# Shaping a nanobody against PqqD

The target is coenzyme PQQ synthesis protein D (PqqD).

Target sequence: MVEHKDMTDTSTVVASDGVTSTEIEGEHVLLDLDEGIYYGLNSVGGAIWKELQEPTSVEAIVRAITDAYDVGREECREDVLALLADLQDNGLVDVREA

Starting nanobody, numbered sequentially along the chain: QVQLVESGGGLVQAGGSLRLSCAASGSISSRYEMGWYRQAPGKQRELVATIDSDGDIEYADSVKGRFTISRDNAKNTVYLQMNSLKPEDTAVYYCRHTDFLHLLGKFYWGQGTQVTVSS

In silico complex, binder last:
Amino acid sequence: MVEHKDMTDTSTVVASDGVTSTEIEGEHVLLDLDEGIYYGLNSVGGAIWKELQEPTSVEAIVRAITDAYDVGREECREDVLALLADLQDNGLVDVREA
Amino acid sequence: QVQLVESGGGLVQAGGSLRLSCAASGSISSRYEMGWYRQAPGKQRELVATIDSDGDIEYADSVKGRFTISRDNAKNTVYLQMNSLKPEDTAVYYCRHTDFLHLLGKFYWGQGTQVTVSS
């Protein structure tokens, strides 16, 4: 547990400063510069990560993804929250006051 | 976290064989992929072979028919049997373990083992 903050639909989230990303052969790859750890995302995960390059909210991410992909809103919300929790647990996103 | 221990590299004459091993330990996800990548001097790291938790295998075209990846689930170990080795196979070989979280994959790399194929 890197940081424990309650995350809600209106919480502001943004990619951590120490994380860089690129696309390599169709994979979206994240590098945690502080830990030297690499992470990979599929196409949907990469789209979510792109939304995190500027401060945003769960609501805004879900809207962007459901507009771009054929996925139900509830399923999308569950995926977004699961990814954000994983990213937070690994220090890849910051949660700010709404 | 996942720790990887690689072994089996060395010097071998062209046409020879080597077997690489990569043992994984630590907190291993039920959905994962293990594989071998290699990097020759001045080149990008490239895929050699992978095997996932479902048993699905992929090979680079350059090694098909010569290399075989396999897994011992009881030991969390993958092997790369390398036959008919060529000087072009000379590289540092890296084991990679990927844990698949929900939408996030976390990559763990071994330290690499040198394979040198002499003519």
């Amino acid at each position: 547990m890197v940081e424990h903050k309650d995350m809600t639909d209106t919480s502001t989230v943004v990619a951590s400063d120490g994380v860089t990303s690129t696309e390599i052969e169709g994979e979206h790859v994240l590098l945690d510069l502080d830990e030297g750890i690499y992470y990979g995302l599929n196409s949907v995960g990469g789209a979510i990560w792109k939304e995190l390059q500027e401060p945003t909210s769960v609501e805004a991410i879900v809207r962007a993804i459901t507009d771009a992909y054929d996925v139900g809103r509830e399923e999308c919300r569950e995926d977004v929250l699961a990814l954000l929790a994983d990213l937070q647990d690994n220090g890849l996103v910051d949660v700010r006051e709404a | 976290q996942v720790q990887l221990v690689e072994s089996g590299g060395g010097l071998v004459q062209a046409g020879g064989s080597l077997r690489l091993s990569c043992a994984a330990s630590g907190s291993i996800s039920s959905r994962y992929e293990m594989g071998w990548y290699r990097q020759a001097p001045g080149k990008q790291r490239e895929l050699v072979a992978t095997i996932d938790s479902d048993g699905d295998i992929e090979y680079a075209d350059s090694v098909k028919g010569r290399f075989t990846i396999s897994r011992d689930n009881a030991k969390n170990t993958v092997y790369l049997q390398m036959n008919s080795l060529k000087p072009e196979d000379t590289a540092v070989y890296y084991c990679r373990h990927t844990d698949f979280l929900h939408l996030l994959g976390k990559f763990y790399w071994g330290q690499g083992t040198q394979v040198t194929v002499s003519s």

All structures and binding outcomes here are computed predictions, and none is an experimental measurement.

## The binder's CDR loops

The first mutant, S29L+L101Y, alters the binder's CDR1 and CDR3 and is computed to be unfavorable. Neither it nor the starting design is placed reliably on PqqD, so contacts cannot explain the loss. The starting design remains the running best.

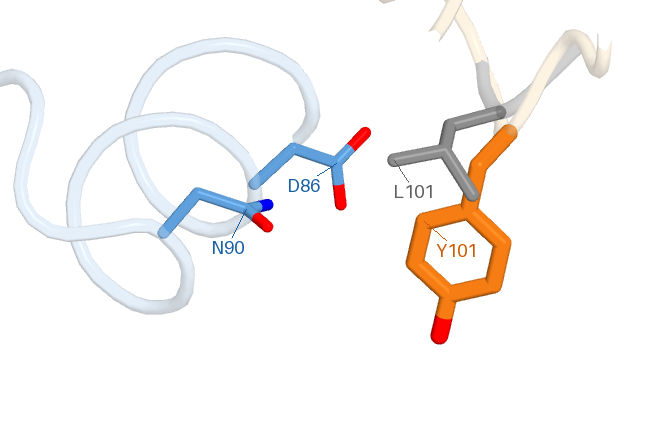
L101Y near target D86 and N90, with the old side chain in gray, the new one in orange and target residues in blue. In every panel, a dashed line is a polar contact in that particular model; some don't hold up in repeat predictions, and the text doesn't count them.

With L101M+L104I+G105V, computed binding goes down. The mutations reshape two hydrophobic side chains and restrict a flexible glycine position, and the binding mode stays uncertain.

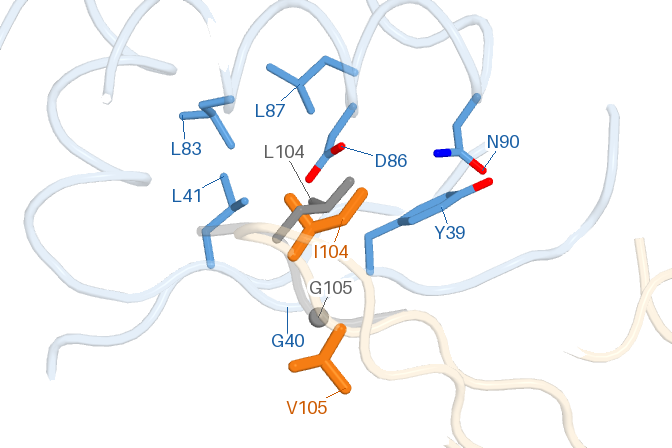
L104I+G105V with target Y39, G40, L41 and L83.

H102R+L103N+K106W gives a predicted loss. It moves a positive charge along CDR3 and adds an amide and a bulky indole, with no dependable interface emerging.

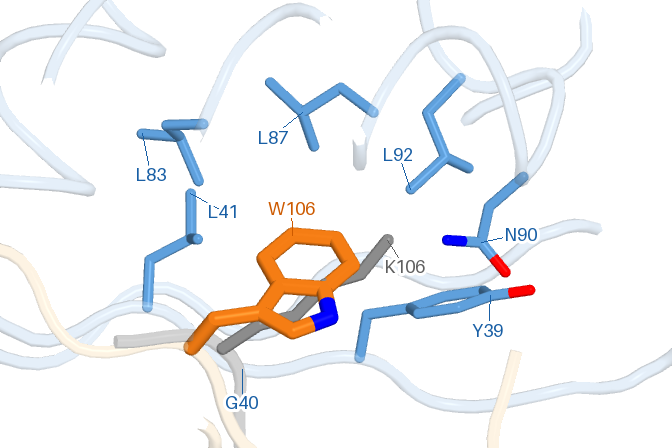
K106W near target Y39, L41 and L87, with the old binder laid onto the new pose.

H102R+L103I+F107G is less likely to bind, by the model. Trading a ring for glycine may loosen the loop, but the complex is too uncertain to support that explanation.

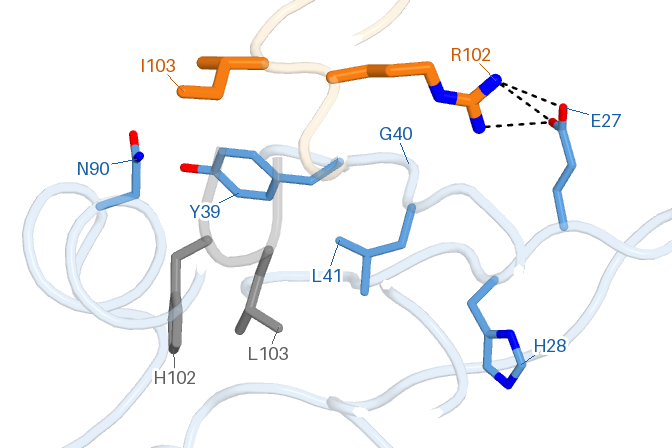
H102R+L103I near target E27, Y39 and L41, with the old binder laid onto the new pose.

For H102F+G105P, computed binding falls. Proline restricts the backbone and phenylalanine adds nonpolar surface, yet the binder's placement remains unsettled.

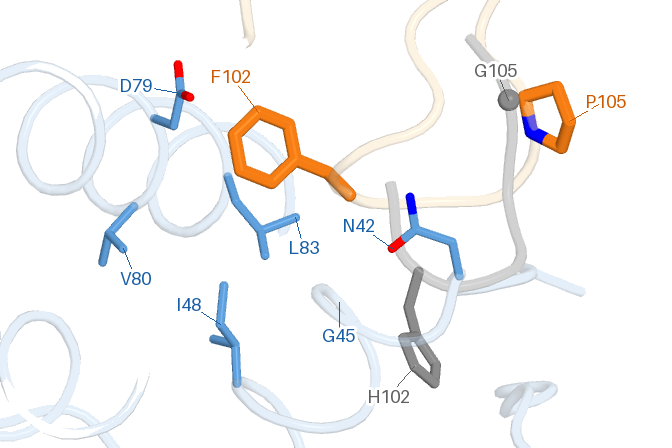
H102F+G105P near target N42, D79 and L83, with the old binder laid onto the new pose.

L104Y+G105K leaves computed binding about level. The larger, more polar side chains bring no trustworthy contacts, and the mutant is not kept.

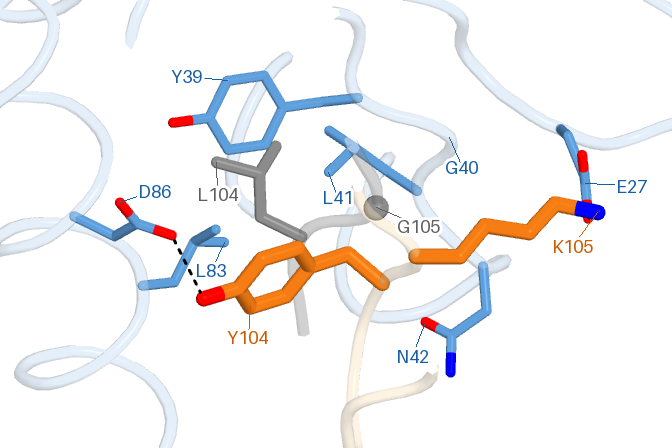
L104Y+G105K with target E27, Y39, L41 and D86.

L104D+F107L is computed to be unfavorable. Aspartate is costly to bury in place of leucine, though it is unclear whether this poorly defined complex buries it.

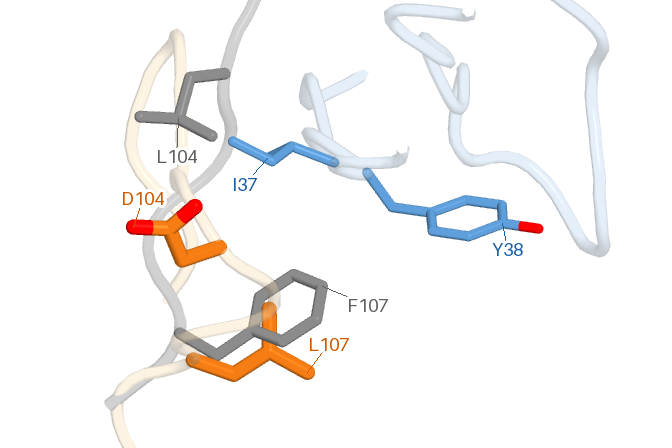
L104D+F107L near target I37 and Y38, with the old binder laid onto the new pose.

L101Q+L104V+F107L brings a predicted loss. Each mutation trims nonpolar surface from CDR3, but there are again no reliable contacts to compare.

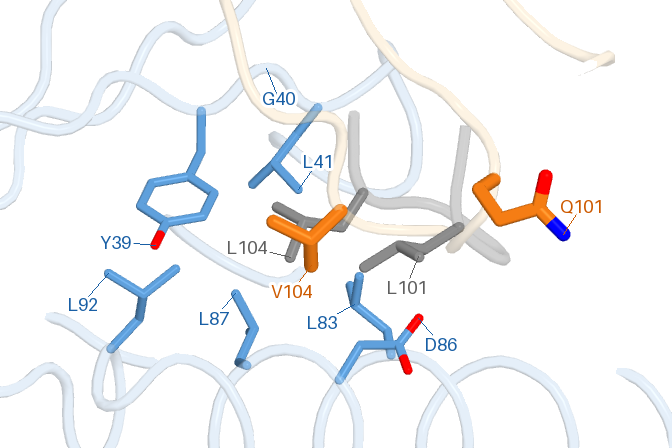
L101Q+L104V with target Y39, L41, L83 and D86.

With L101R+G105L, computed binding drops. The added charge and bulk leave the binding mode unresolved, and the starting design is still the running best.

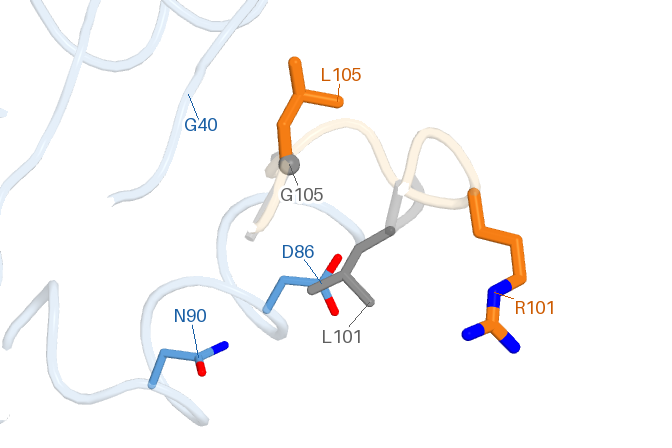
L101R+G105L with target G40, D86 and N90.

## The middle and end of CDR3

L103H+L104M gives a predicted gain and becomes the running best. Where the leucines have no dependable partners, the new residues occupy a defined site. Binder H103 pairs its backbone with that of target N42, makes a further hydrogen bond to the same residue, and rests against N42, V44 and D79. Binder M104 lies among target Y39, L41, L83, D86, L87 and L92.

Histidine can both pack and hydrogen-bond, which plausibly suits its partly polar surroundings. Flexible methionine can adapt to the mostly hydrophobic patch between the target's strand and helix. Because the mutations arrive together, neither can take sole credit.

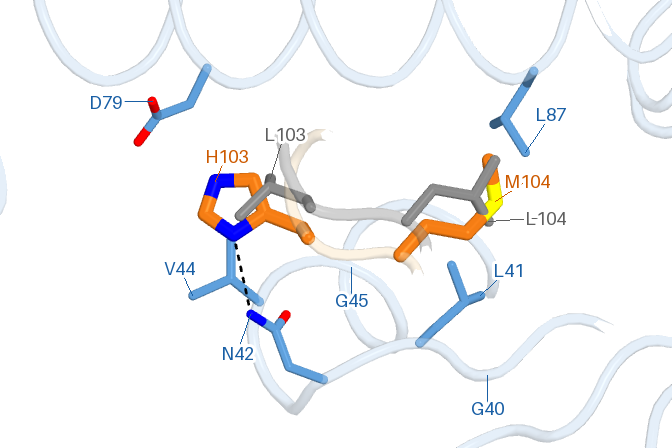
L103H+L104M with target L41, N42, V44, D79 and L87.

G105R+K106W produces a large predicted loss and is discarded. In the running best, binder G105 forms a backbone hydrogen bond with target G40, while binder K106 lies against target I37 and Y39 and hydrogen-bonds to N90. The mutant no longer docks convincingly. Lysine offers a slender nonpolar stem with a polar tip, which tryptophan may be unable to replace, although the arginine could also contribute.

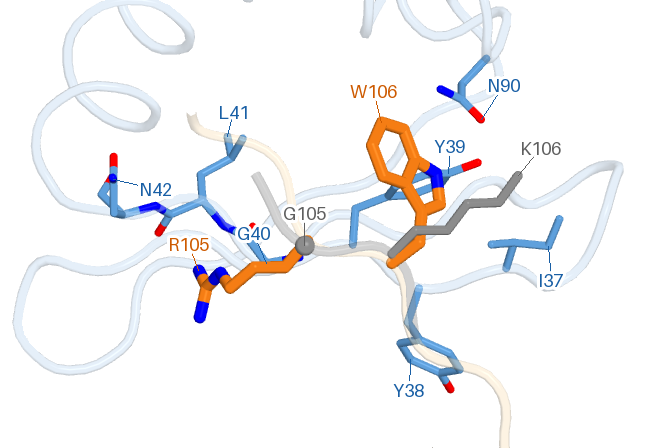
G105R+K106W near target I37, Y39, G40 and N90, with the mutant laid onto the earlier design's pose.

With G105Y+F107L+Y108I, computed binding goes up, and all three mutations are carried forward. Binder Y105 keeps the backbone bond to target G40, packs against G40 and E27, and hydrogen-bonds to E27. Position 105 therefore has room for a large side chain, and a tyrosine hydroxyl is a natural donor to a carboxylate.

Binder L107 retains the backbone bond and packing with target Y38, but gives up phenylalanine's contacts with Y39 and G40. Position 108 has no lasting contact before or after. The new link to E27 is a plausible source of the gain, though this mutant does not isolate it.

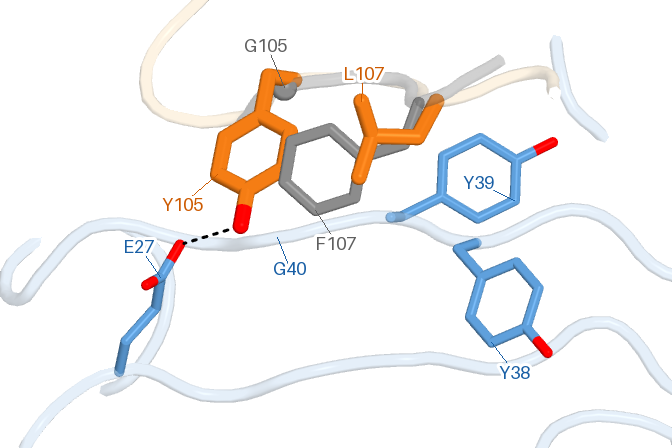
G105Y+F107L with target E27, Y38, Y39 and G40.

## Binder position 101 and the target helix

S30P+T98V+L101Y is computed to be roughly neutral, so the running best stands. Binder positions 30 and 98 do not engage the target in either form. Y101 lies against target D86 as leucine does, while neighboring binder H102 loses its hydrogen bonding to D86 and its packing against target A82. The contacts do not show what, if anything, offsets those losses.

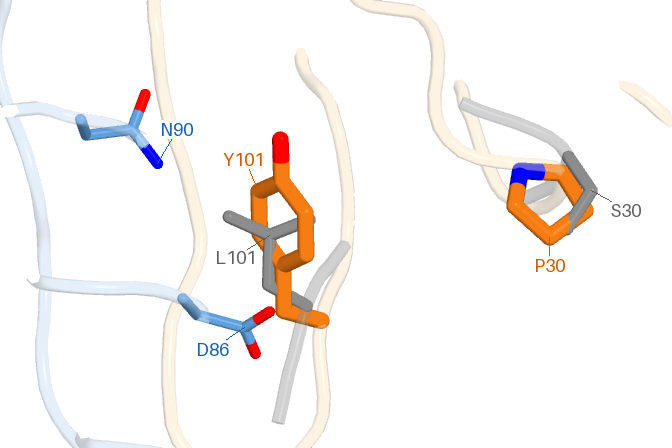
S30P+L101Y, with target D86 and N90 drawn.

L101F+Y105F+K106P is far less likely to bind, by the model, and its position on the target becomes uncertain. Phenylalanine at 105 lacks the hydroxyl that reaches target E27. Proline at 106 removes the lysine side chain that meets target I37, Y39 and N90, and may distort the backbone pairing on either side. Either could be responsible, and the change at 101, beside target D86, cannot be excluded.

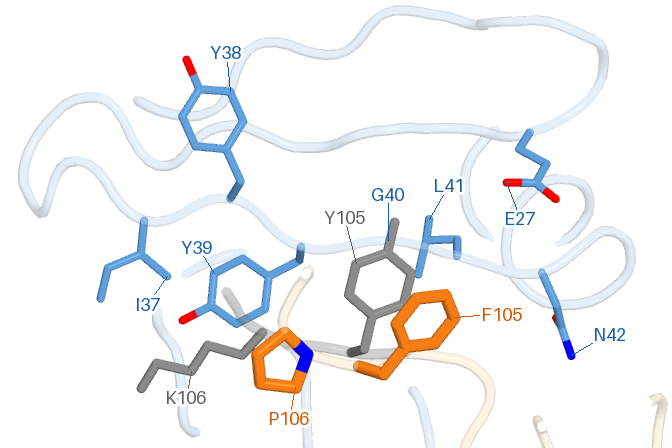
Y105F+K106P with target E27, I37, Y38, Y39 and G40.

S29L+L101Y, now made in the current running best, is computed to be unfavorable. Binder Y101 keeps the packing against target D86 and adds a hydrogen bond to N90, but binder H102 again lets go of A82 and D86. Position 29 makes no steady contact as serine or leucine. The new bond may not repay what H102 gives up, and the mutant is set aside.

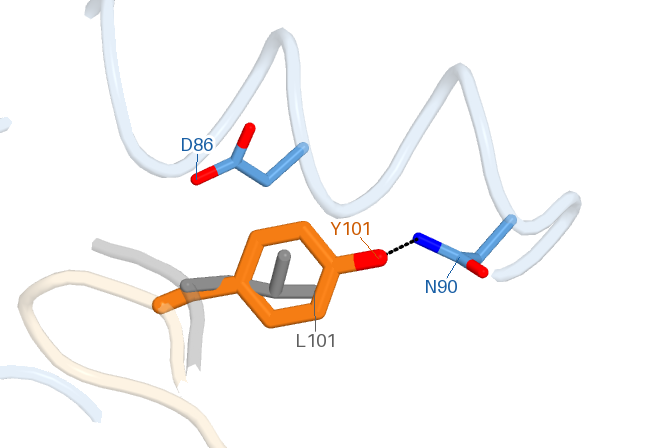
L101Y with target D86 and N90.

S29L+M34R+L101Y is computed to be favorable and becomes the running best. The exchange at the interface is the same: binder Y101 gains the bond to target N90, and binder H102 releases A82 and D86. Only M34R separates this mutant from the preceding one, so it accounts for the improvement in this background. Yet neither methionine nor arginine at 34 touches the target consistently. An indirect effect on loop conformation is possible, but the contacts do not explain the result.

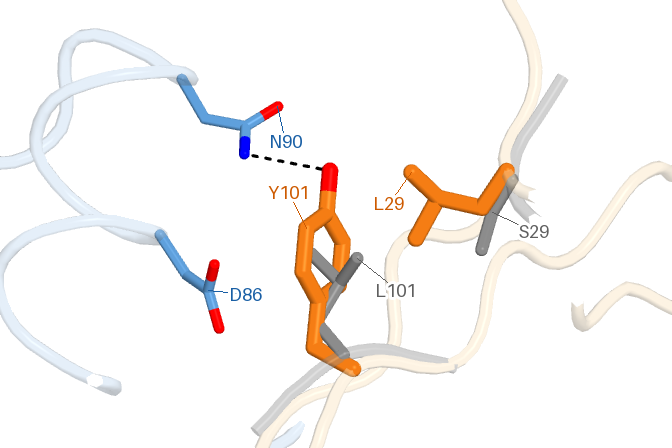
S29L+L101Y, with target D86 and N90 drawn.

With Y101L+H103L, computed binding goes down, and neither reversion is kept. Binder L101 still meets target D86 but cannot bond to N90. L103 packs against target D79 and L83, losing histidine's hydrogen bonding to N42 and its contact with V44. Elsewhere, binder H102 gains packing and a hydrogen bond with target D79, and M104 regains contact with target L83. These additions apparently fail to make up for the lost polar contacts, though the effects of the two mutations cannot be separated.

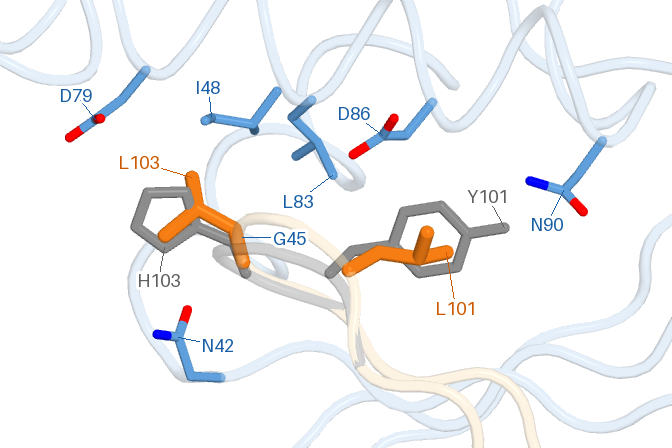
Y101L+H103L with target N42, D79, L83, D86 and N90.

## The whole interface

The best design overall carries S29L+M34R+L101Y+L103H+L104M+G105Y+F107L+Y108I. Its interface is confidently modelled, and it shows a large predicted gain over the start.

Final sequence: QVQLVESGGGLVQAGGSLRLSCAASGSILSRYERGWYRQAPGKQRELVATIDSDGDIEYADSVKGRFTISRDNAKNTVYLQMNSLKPEDTAVYYCRHTDFYHHMYKLIWGQGTQVTVSS

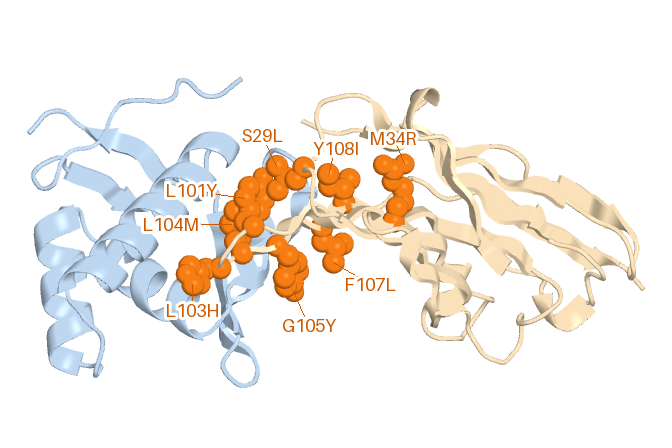
The final complex, with the target in pale blue, the binder in pale orange and side chains that differ from the start as orange spheres.

The predictions favor a CDR3 that runs alongside the target's strand, with the backbones of binder residues 103, 105 and 107 bonded to target N42, G40 and Y38, respectively. Along this stretch they favor a hydrogen-bonding histidine at 103 beside N42, a flexible hydrophobic methionine at 104 against Y39 and L41, and a tyrosine at 105 that reaches E27. Lysine at 106 spans target I37, Y39 and N90, and leucine suffices at 107 against Y38. Outside the loop, binder Q1 rests on target E35 and I37.

Tyrosine at binder position 101 can bond to target N90, but it is part of a predicted gain only alongside M34R, which has no steady target contact. The predictions argue against restoring leucine at both 101 and 103. They weigh most heavily against changing 105 while replacing K106 with tryptophan or proline, combinations that leave the binder without a well-defined interface.